A nanobody against a Xanthomonadaceae transcriptional regulator

The surface this nanobody covers is mostly helical, with leucine, alanine, isoleucine and phenylalanine side chains lying among arginines and acidic residues. It belongs to a transcriptional regulator from Xanthomonadaceae, possibly just one domain of the protein. All structures and effects on binding described here are computed predictions, not laboratory measurements.

The target sequence: MDAIKRAIESVGNASELARRLGVVPMTITQWKRRKQIPAERCLEVEAITGISRHDLRPDVFGPAPAKKPKPAQSEAA

The starting nanobody: EVQLVESGGGLVQPGGSLRLSCAASGFTSRPHLMAWFRQAPGKEREFVAESSRNRPNEYGASVVGRFTMSRDDSKNTVYLQMNSLRAEDTAVYYCAALQYPGPDRVRMYWGQGTLVTVSS

In silico complex, binder last:
Amino acid sequence: MDAIKRAIESVGNASELARRLGVVPMTITQWKRRKQIPAERCLEVEAITGISRHDLRPDVFGPAPAKKPKPAQSEAA
Amino acid sequence: EVQLVESGGGLVQPGGSLRLSCAASGFTSRPHLMAWFRQAPGKEREFVAESSRNRPNEYGASVVGRFTMSRDDSKNTVYLQMNSLRAEDTAVYYCAALQYPGPDRVRMYWGQGTLVTVSS
């Protein structure tokens, strides 16, 4: 599942994501078609959805930091 | 209305240093996140740096260790100190601020950009 689909589902639907970002729903449709969110939108989307900028655009932000969201590291501490 | 005005761009030799400034005005409340992006000719905007209130600054992989972001809240200004500059750092540098203009809404505000040229 791509990160934009996850972002849409996290707020319910594309129209709701568009409303929160202040864009028209066609903008979200174009992102879905391209399977890519513009780099300049990633921080806004992360703030709304919790979907990491590294998942949204790994080519812009680099790979995700290792194992930060998994509880396995809490077992070591 | 929110305004972000970048300054400090210019021509610099490889290995040199430059400090960018971004003066912010028109905010009704302090933004929780300020950021720098850059856009080289023919390329998409690239993340450079982020500063937020309660977290260490974050940097793009291509600039970590060379660039430092800082804030002067008394002047509503953020800075980007760029050291060990390379030709690949040539770009228009944009200041950005992330705000919540209302419940459930997020907006990113952008400056006009300042050009940094690193030439051999």
């Amino acid at each position: 599942m791509d990160a934009i689909k996850r972002a849409i589902e996290s707020v319910g639907n594309a129209s709701e994501l568009a409303r929160r970002l202040g864009v028209v729903p066609m903008t979200i449709t174009q992102w879905k078609r391209r399977k890519q969110i513009p780099a300049e939108r990633c921080l806004e989307v992360e703030a709304i959805t919790g979907i990491s900028r590294h998942d949204l655009r790994p080519d812009v932000f680099g790979p995700a930091p290792a194992k930060k969201p998994k509880p396995a590291q809490s077992e070591a501490a | 209305e929110v305004q972000l005005v970048e300054s400090g761009g210019g021509l610099v030799q490889p290995g040199g240093s430059l400090r960018l400034s971004c003066a912010a005005s028109g905010f009704t409340s302090r933004p929780h996140l300020m950021a720098w992006f850059r856009q080289a000719p023919g390329k998409e905007r690239e993340f450079v740096a982020e500063s937020s209130r309660n977290r260490p600054n974050e940097y793009g992989a291509s600039v970590v260790g060379r660039f430092t972001m800082s804030r002067d809240d008394s002047k509503n200004t953020v800075y980007l100190q760029m050291n060990s500059l390379r030709a690949e750092d040539t770009a228009v540098y944009y200041c950005a601020a992330l705000q919540y203009p209302g419940p459930d809404r997020v907006r990113m505000y952008w400056g006009q950009g300042t050009l940094v040229t690193v030439s051999s």

Residues are numbered sequentially along each chain, not by an antibody scheme. Every replacement is in the binder, and each variant is built from and compared with the reference, the best design so far, which is initially the starting nanobody.

1. What does E58K/L98V do? Binder Glu58, in CDR2, forms a salt bridge with target Arg53, while Leu98, in CDR3, packs against target Leu43, Glu44 and Ala47. Predicted binding is much weaker, and no reliable pose emerges. The shorter valine may fail to reach the helix, but its effect cannot be separated from the charge reversal.

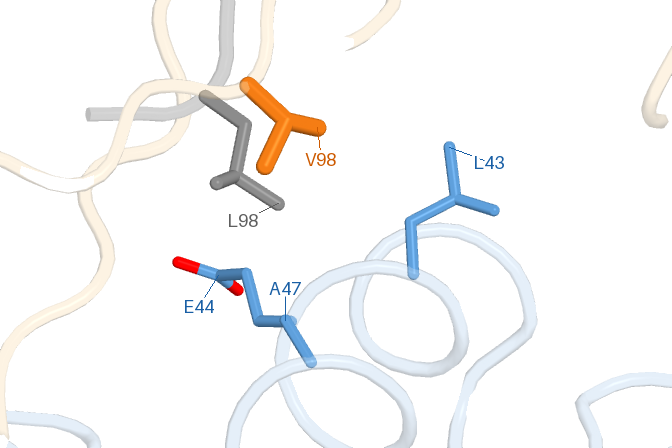
L98V beside target Leu43, Glu44 and Ala47, with the old side chain gray, the new one orange and target residues blue. The close-ups each come from a single predicted structure, whose polar contacts are dashed; the description keeps to bonds found in a majority of the models.

2. How does E50I/R105W/V106L/R107F fare? CDR2's Glu50 pairs with target Arg53. In CDR3, Arg105 sits near the like-charged target Arg19, Val106 packs against target Glu44 and Ile48, and both Val106 and Arg107 hydrogen-bond to the backbone of target Arg20. The variant is predicted to bind more weakly. Its pose shifts: Ile50 rests on target Leu43 and Arg53, Leu106 adds target Ala47, and neither aromatic finds a steady partner. The binder's framework Glu44 also loses its bonds to target Ala39 and Arg57. The added packing apparently cannot repay the lost polar bonds.

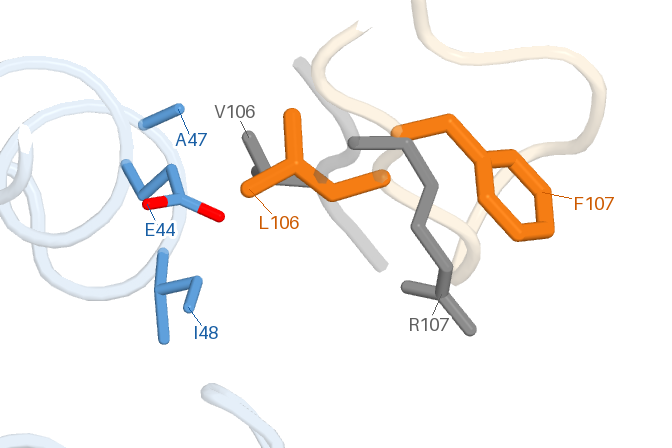
V106L and R107F with target Glu44, Ala47 and Ile48, the old binder laid onto the new pose.

3. What about E50D/D104S/R105K/V106M? Besides positions 50, 105 and 106, this alters CDR3's Asp104, which bridges to target Arg19 and lies against Arg20. Predicted binding is about the same. Asp50 keeps the bridge to target Arg53, and Met106 packs on target Glu44, Ala47 and Ile48, while Ser104 and Lys105 make no steady contact. Losing both an attraction and a repulsion at target Arg19 may roughly cancel.

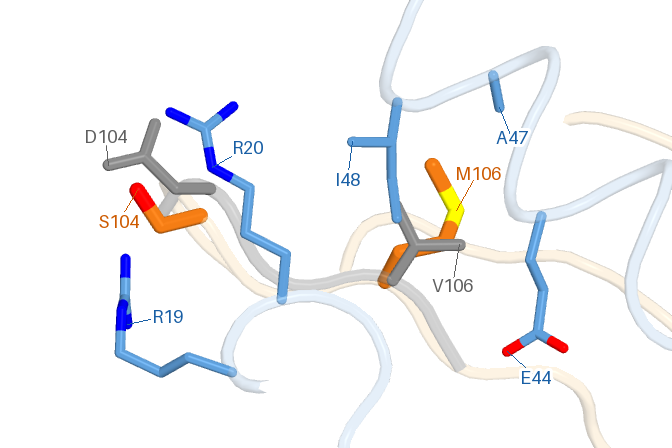
V106M and D104S with target Arg19, Arg20, Glu44, Ala47 and Ile48.

4. Where does L33Y/E50M/E58Y/D104E lead? Leu33, in CDR1, only grazes target Leu43, whereas binder Glu50 and Glu58 both pair with target Arg53, and Asp104 with Arg19. The prediction is much weaker binding, with no dependable placement. Leaving target Arg53 without either acidic partner is a plausible cause.

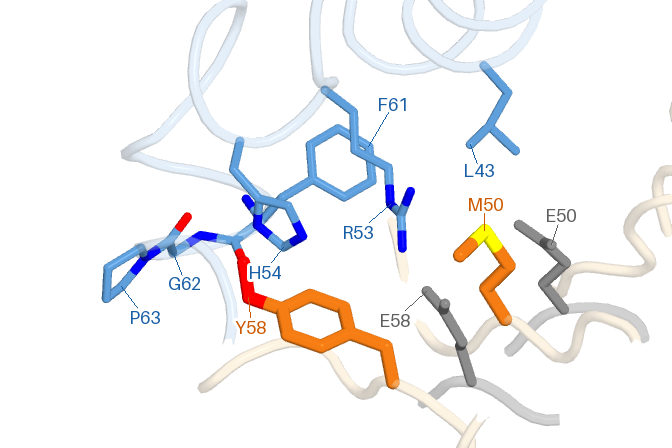
E58Y and E50M near target Leu43, Arg53, His54 and Phe61.

5. Now consider L33G/L98I/Y100K/V106L: what follows? Binder Leu98 and Val106 pack on the helix carrying target Glu44, which Leu33 and CDR3's Tyr100 brush at Leu43 and Ala47 respectively. Predicted binding becomes much weaker, and the pose is uncertain. All these side chains face one patch, so reshaping them together may spoil the fit.

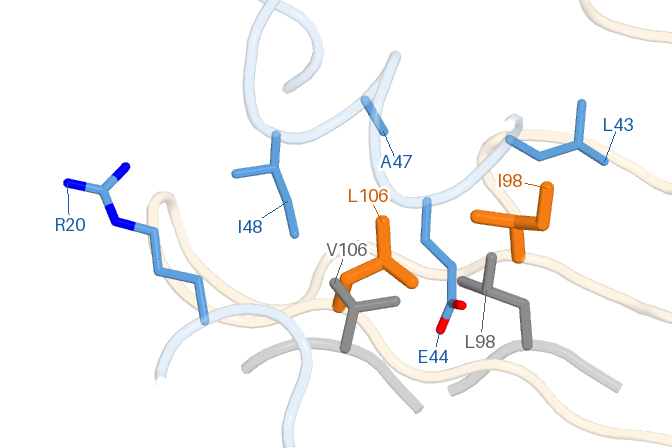
V106L and L98I with target Arg20, Leu43, Glu44, Ala47 and Ile48.

6. What happens with L98P/Y100Q? Binder Leu98 covers target Leu43, Glu44 and Ala47, and Tyr100 just reaches Ala47. Binding is predicted to be much weaker, without a trustworthy pose. Proline restricts the backbone and removes its amide hydrogen, so it could disturb CDR3 as well as forfeit the leucine's packing.

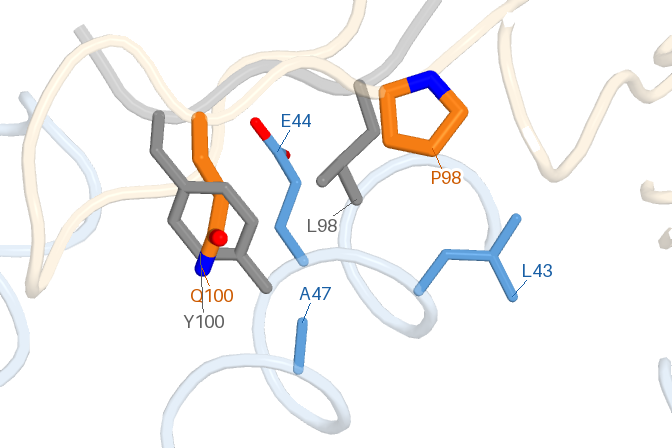
L98P and Y100Q beside target Leu43, Glu44 and Ala47.

7. How does the binder respond to E50P/V106I? Its Glu50 bridges to target Arg53, and its Val106 holds the backbone of target Arg20 while touching Glu44 and Ile48. Weaker binding is predicted, and the placement is doubtful. Isoleucine adds only one carbon, so exchanging a charged partner for a rigid proline seems the likelier cause.

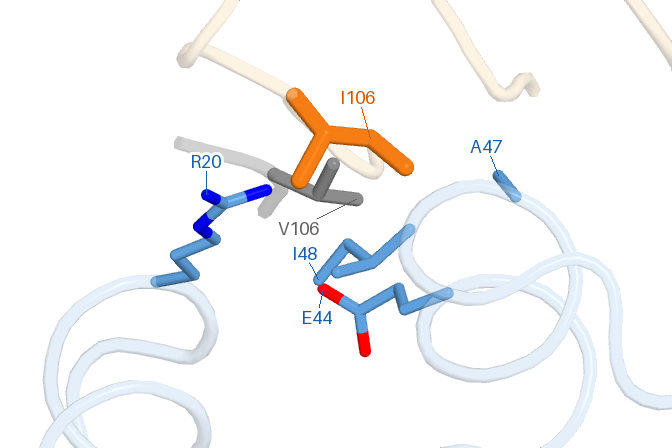
V106I among target Arg20, Glu44, Ala47 and Ile48.

8. What is the effect of E58D/D104A/R105K/R107E? Binder Glu58 pairs with target Arg53, and Asp104, Arg105 and Arg107 run alongside target Arg19 and Arg20. Predicted binding is weaker. Asp58 keeps its bridge, but Ala104 merely touches target Arg20, and Lys105 and Glu107 lack steady contacts. Even the unchanged binder Val106 loses its backbone bond, suggesting that this stretch of CDR3 has loosened.

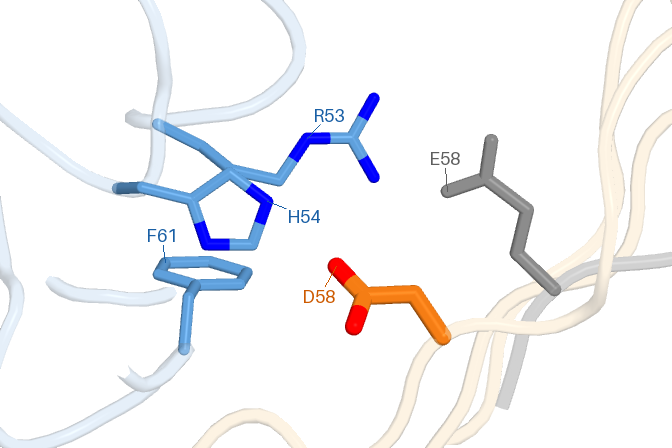
E58D near target Arg53, His54 and Phe61.

9. And L33H/E50R/V106I/R107S? The original residues skim target Leu43 (Leu33), pair with target Arg53 (Glu50) and grip the backbone of target Arg20 (Val106 and Arg107). The result is much weaker predicted binding and no settled pose. An arginine at 50 would confront target Arg53 with its own charge, which may be part of the explanation.

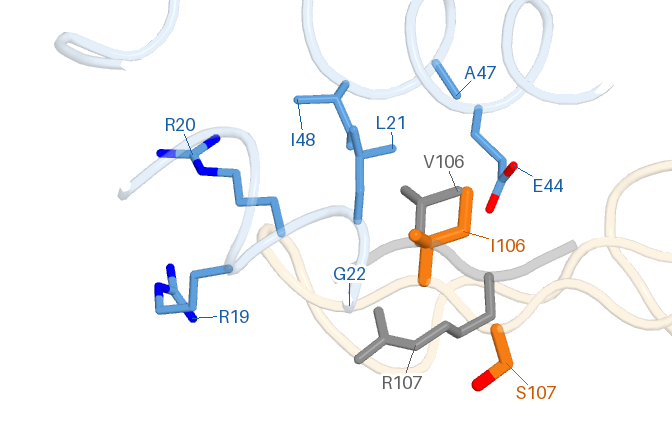
V106I and R107S near target Arg19, Arg20, Glu44 and Ile48, the variant laid onto the earlier design's pose.

10. What does V106A/R107Q change? Both binder residues hydrogen-bond to the backbone of target Arg20, and the valine also packs on target Glu44 and Ile48. Predicted binding is essentially unchanged. Ala106 still touches target Ile48, Gln107 grazes target Glu44, and the bonds to Arg20 are gone. Binder Arg105 no longer crowds target Arg19, which might offset those losses.

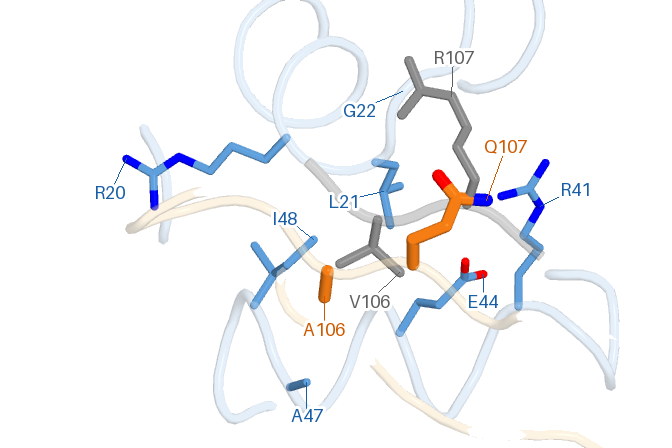
V106A and R107Q with target Arg20, Leu21, Glu44 and Ile48.

11. What comes of A35P/R105Y/R107L? CDR1's Ala35 lightly touches target Leu43, Arg105 lies near target Arg19, and Arg107 bonds to the backbone of target Arg20. Predicted binding weakens, and no convincing pose is found. Proline could distort the strand at 35, though the CDR3 replacements may also contribute.

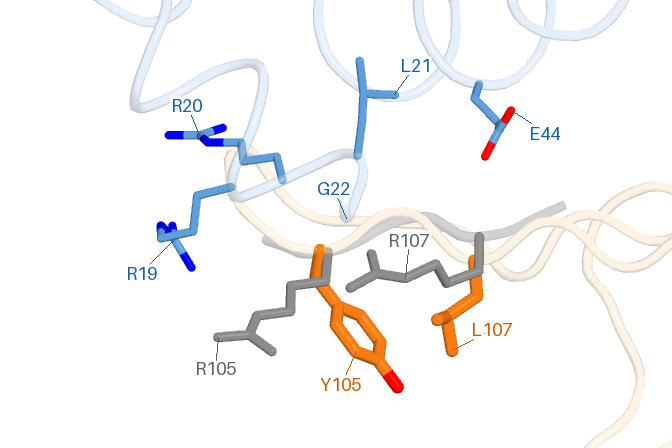
R107L and R105Y near target Arg19, Arg20 and Leu21, the variant laid onto the earlier design's pose.

12. How does E50Q/D104Y/R105D/V106L compare? Binder Glu50 and Asp104 bridge to target Arg53 and Arg19 respectively, Arg105 is close to that same Arg19, and Val106 lies against target Ile48. This variant has much weaker predicted binding and an unresolved pose. Both acids are removed together, probably masking whatever an aspartate at 105 offers.

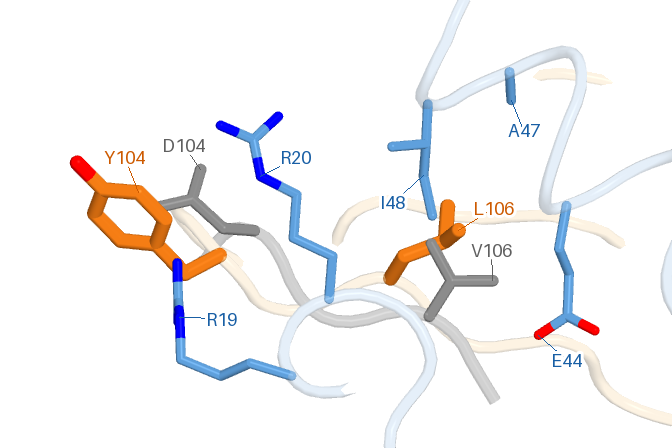
V106L and D104Y with target Arg19, Arg20, Glu44 and Ile48.

13. What would we expect of L98I/V106F/R107K? Binder Leu98 and Val106 flank target Glu44, and Arg107 bonds to the backbone of target Arg20. Predicted binding is much weaker, with no reliable placement. Isoleucine branches closer to the backbone than leucine, and phenylalanine needs more room than valine; either could upset the packing.

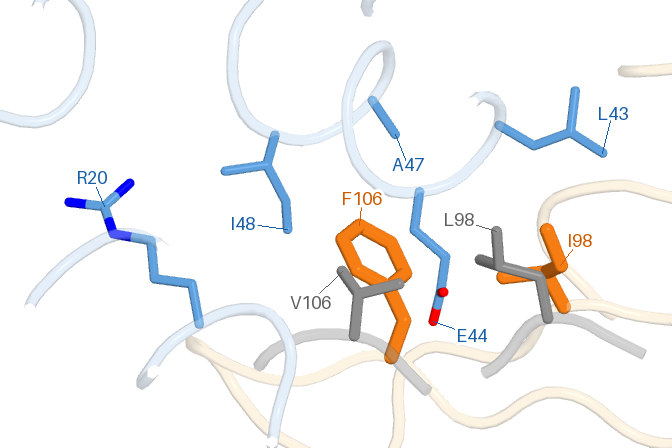
V106F and L98I with target Arg20, Leu43, Glu44, Ala47 and Ile48.

14. What results from L33V/E58W? Binder Leu33 makes glancing contact with target Leu43, and Glu58 pairs with target Arg53. Binding is predicted to weaken. Trp58 packs on target His54 and Pro65 instead, Val33 has no steady contact, and binder Leu98 loses target Leu43. Thinner cover over that leucine may matter, as may the exchange at 58.

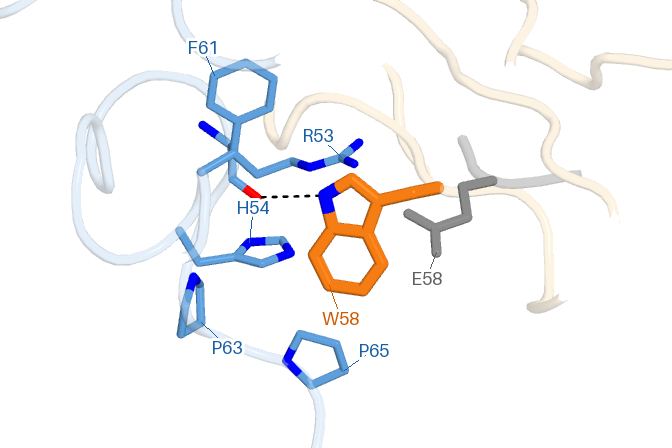
E58W near target Arg53, His54, Phe61 and Pro65.

15. What does E58D/L98R/R105L/V106Y bring? Binder Glu58 and Arg105 face target Arg53 and Arg19 respectively, while Leu98 and Val106 pack around target Glu44. Much weaker binding is predicted, and the pose cannot be trusted. A charged arginine and a bulky tyrosine may fit this patch poorly. Every variant replacing Leu98 has fared this way, although none changes it alone.

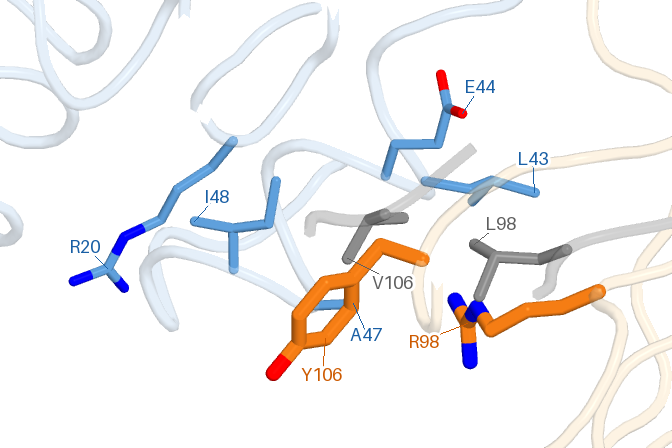
V106Y and L98R with target Arg20, Leu43, Glu44, Ala47 and Ile48.

16. What happens with N54G/R105E? CDR2's Asn54 has no steady target contact, and binder Arg105 sits close to target Arg19. Predicted binding is stronger, and this variant becomes the reference. Glu105 forms a salt bridge with target Arg19, while Gly54 remains out of contact and binder Leu98 loses target Leu43. Turning repulsion into attraction is the likely gain, here with binder Glu50 and Asp104 intact, though the glycine could help indirectly.

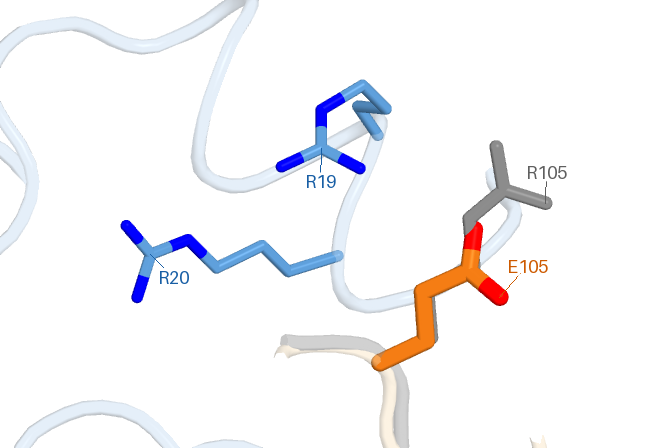
R105E beside target Arg19 and Arg20.

17. How does Y100W/V106A fare on this background? Binder Tyr100 grazes target Ala47, and Val106 packs on target Glu44, Ala47 and Ile48. Predicted binding stays about level, so neither replacement is kept. Trp100 covers target Ala47 and Ile48, while Ala106 retains only Ile48 and the backbone bond to Arg20. The larger ring seems to supply what the smaller side chain gives up.

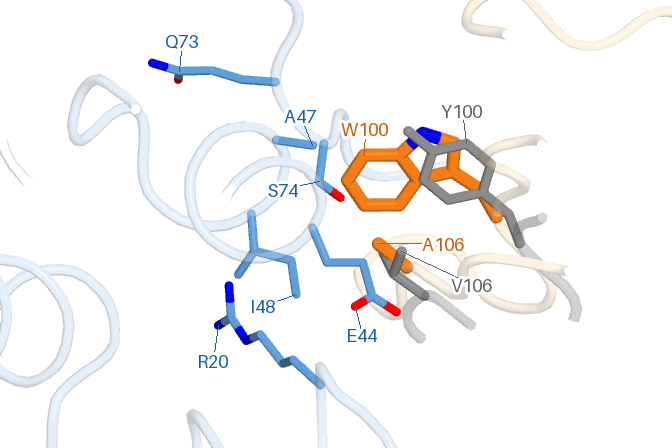
V106A and Y100W with target Arg20, Glu44, Ala47 and Ile48.

18. What about E58K/Q99L/P101I/D104E? In this reference, binder Glu58 only brushes target Arg53, and CDR3's Gln99 and Pro101 have no steady contacts. Asp104 bridges to target Arg19, touches Arg20 and lies near Glu16. The variant is predicted to bind more strongly, and all its replacements carry forward. The longer Glu104 bridges to target Arg20 instead, and binder Tyr100 gains a hydrogen bond to the backbone of target Ala47. Leu99 and Ile101 make no steady contact but may reshape the loop. Lys58 brings like charge near target Arg53, so the contacts explain the gain only partly.

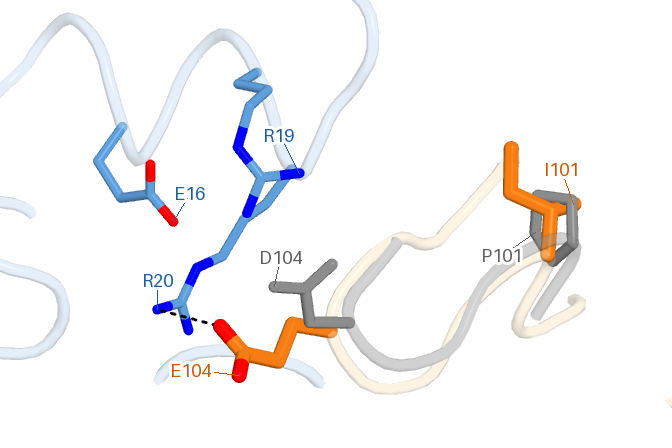
D104E and P101I with target Glu16, Arg19 and Arg20.

19. What does Y100W/G102T/V106A do here? Binder Tyr100 now bonds to the backbone of target Ala47, CDR3's Gly102 has no steady contact, and Val106 packs on target Glu44 and Ile48. Predicted binding is stronger, making this the new reference. Trp100 and Ala106 make the same contacts as in variant 17, and Thr102 stays clear of the target. Binder Glu105 gains packing on target Arg20, while Glu104 bridges to Arg19 rather than Arg20. Since Y100W/V106A was neutral before, the gain may come from Thr102 or from the previously altered loop.

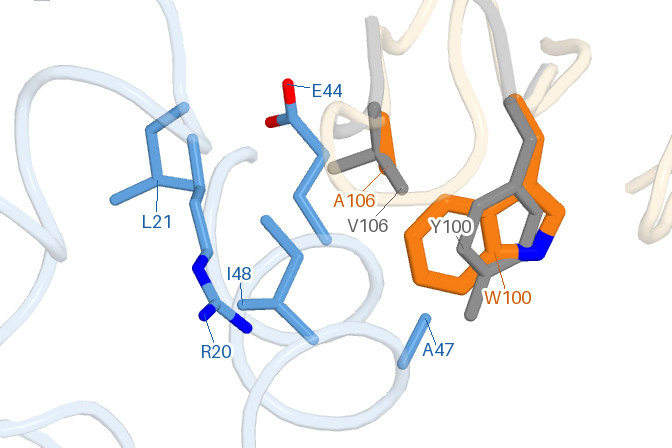
V106A and Y100W with target Arg20, Leu21, Glu44, Ala47 and Ile48.

Variant 19 is the best design overall, with a confidently modelled interface and much stronger predicted binding than the start. It carries N54G/E58K/Q99L/Y100W/P101I/G102T/D104E/R105E/V106A.

Its sequence: EVQLVESGGGLVQPGGSLRLSCAASGFTSRPHLMAWFRQAPGKEREFVAESSRGRPNKYGASVVGRFTMSRDDSKNTVYLQMNSLRAEDTAVYYCAALLWITPEEARMYWGQGTLVTVSS

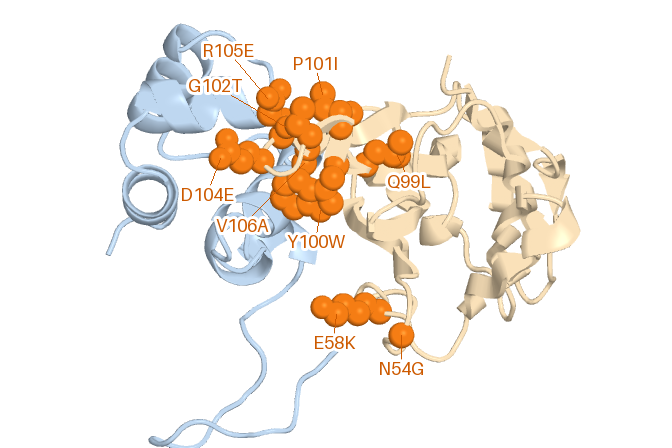
The whole final complex, with the target pale blue, the binder pale orange and side chains that differ from the start as orange spheres.

What, then, does this target want? The predictions favor acids facing its arginines: glutamates at binder 104 and 105 for target Arg19, and an acid at 50 for target Arg53. Position 58 is less demanding, since the best design has lysine there. Along the helix carrying target Leu43, Ala47 and Ile48, they favor leucine at binder 33 and 98, with tryptophan at 100 alongside a small alanine at 106. Binder 106 and Arg107 hydrogen-bond to the target backbone around Arg20.

The rest of the interface rests on residues never varied. Binder Phe37 and Phe47 cover target Phe61, binder Met108 and Trp110 lie against target Leu43, Glu44 and Glu40, and the binder's own Glu44 bridges to target Arg57.

The predictions argue against removing the acid at binder 50, replacing Leu98, putting an aromatic at 106 or introducing proline at 35, 50 or 98. Each of these warnings comes from variants with several replacements, so it describes a pattern rather than an isolated effect.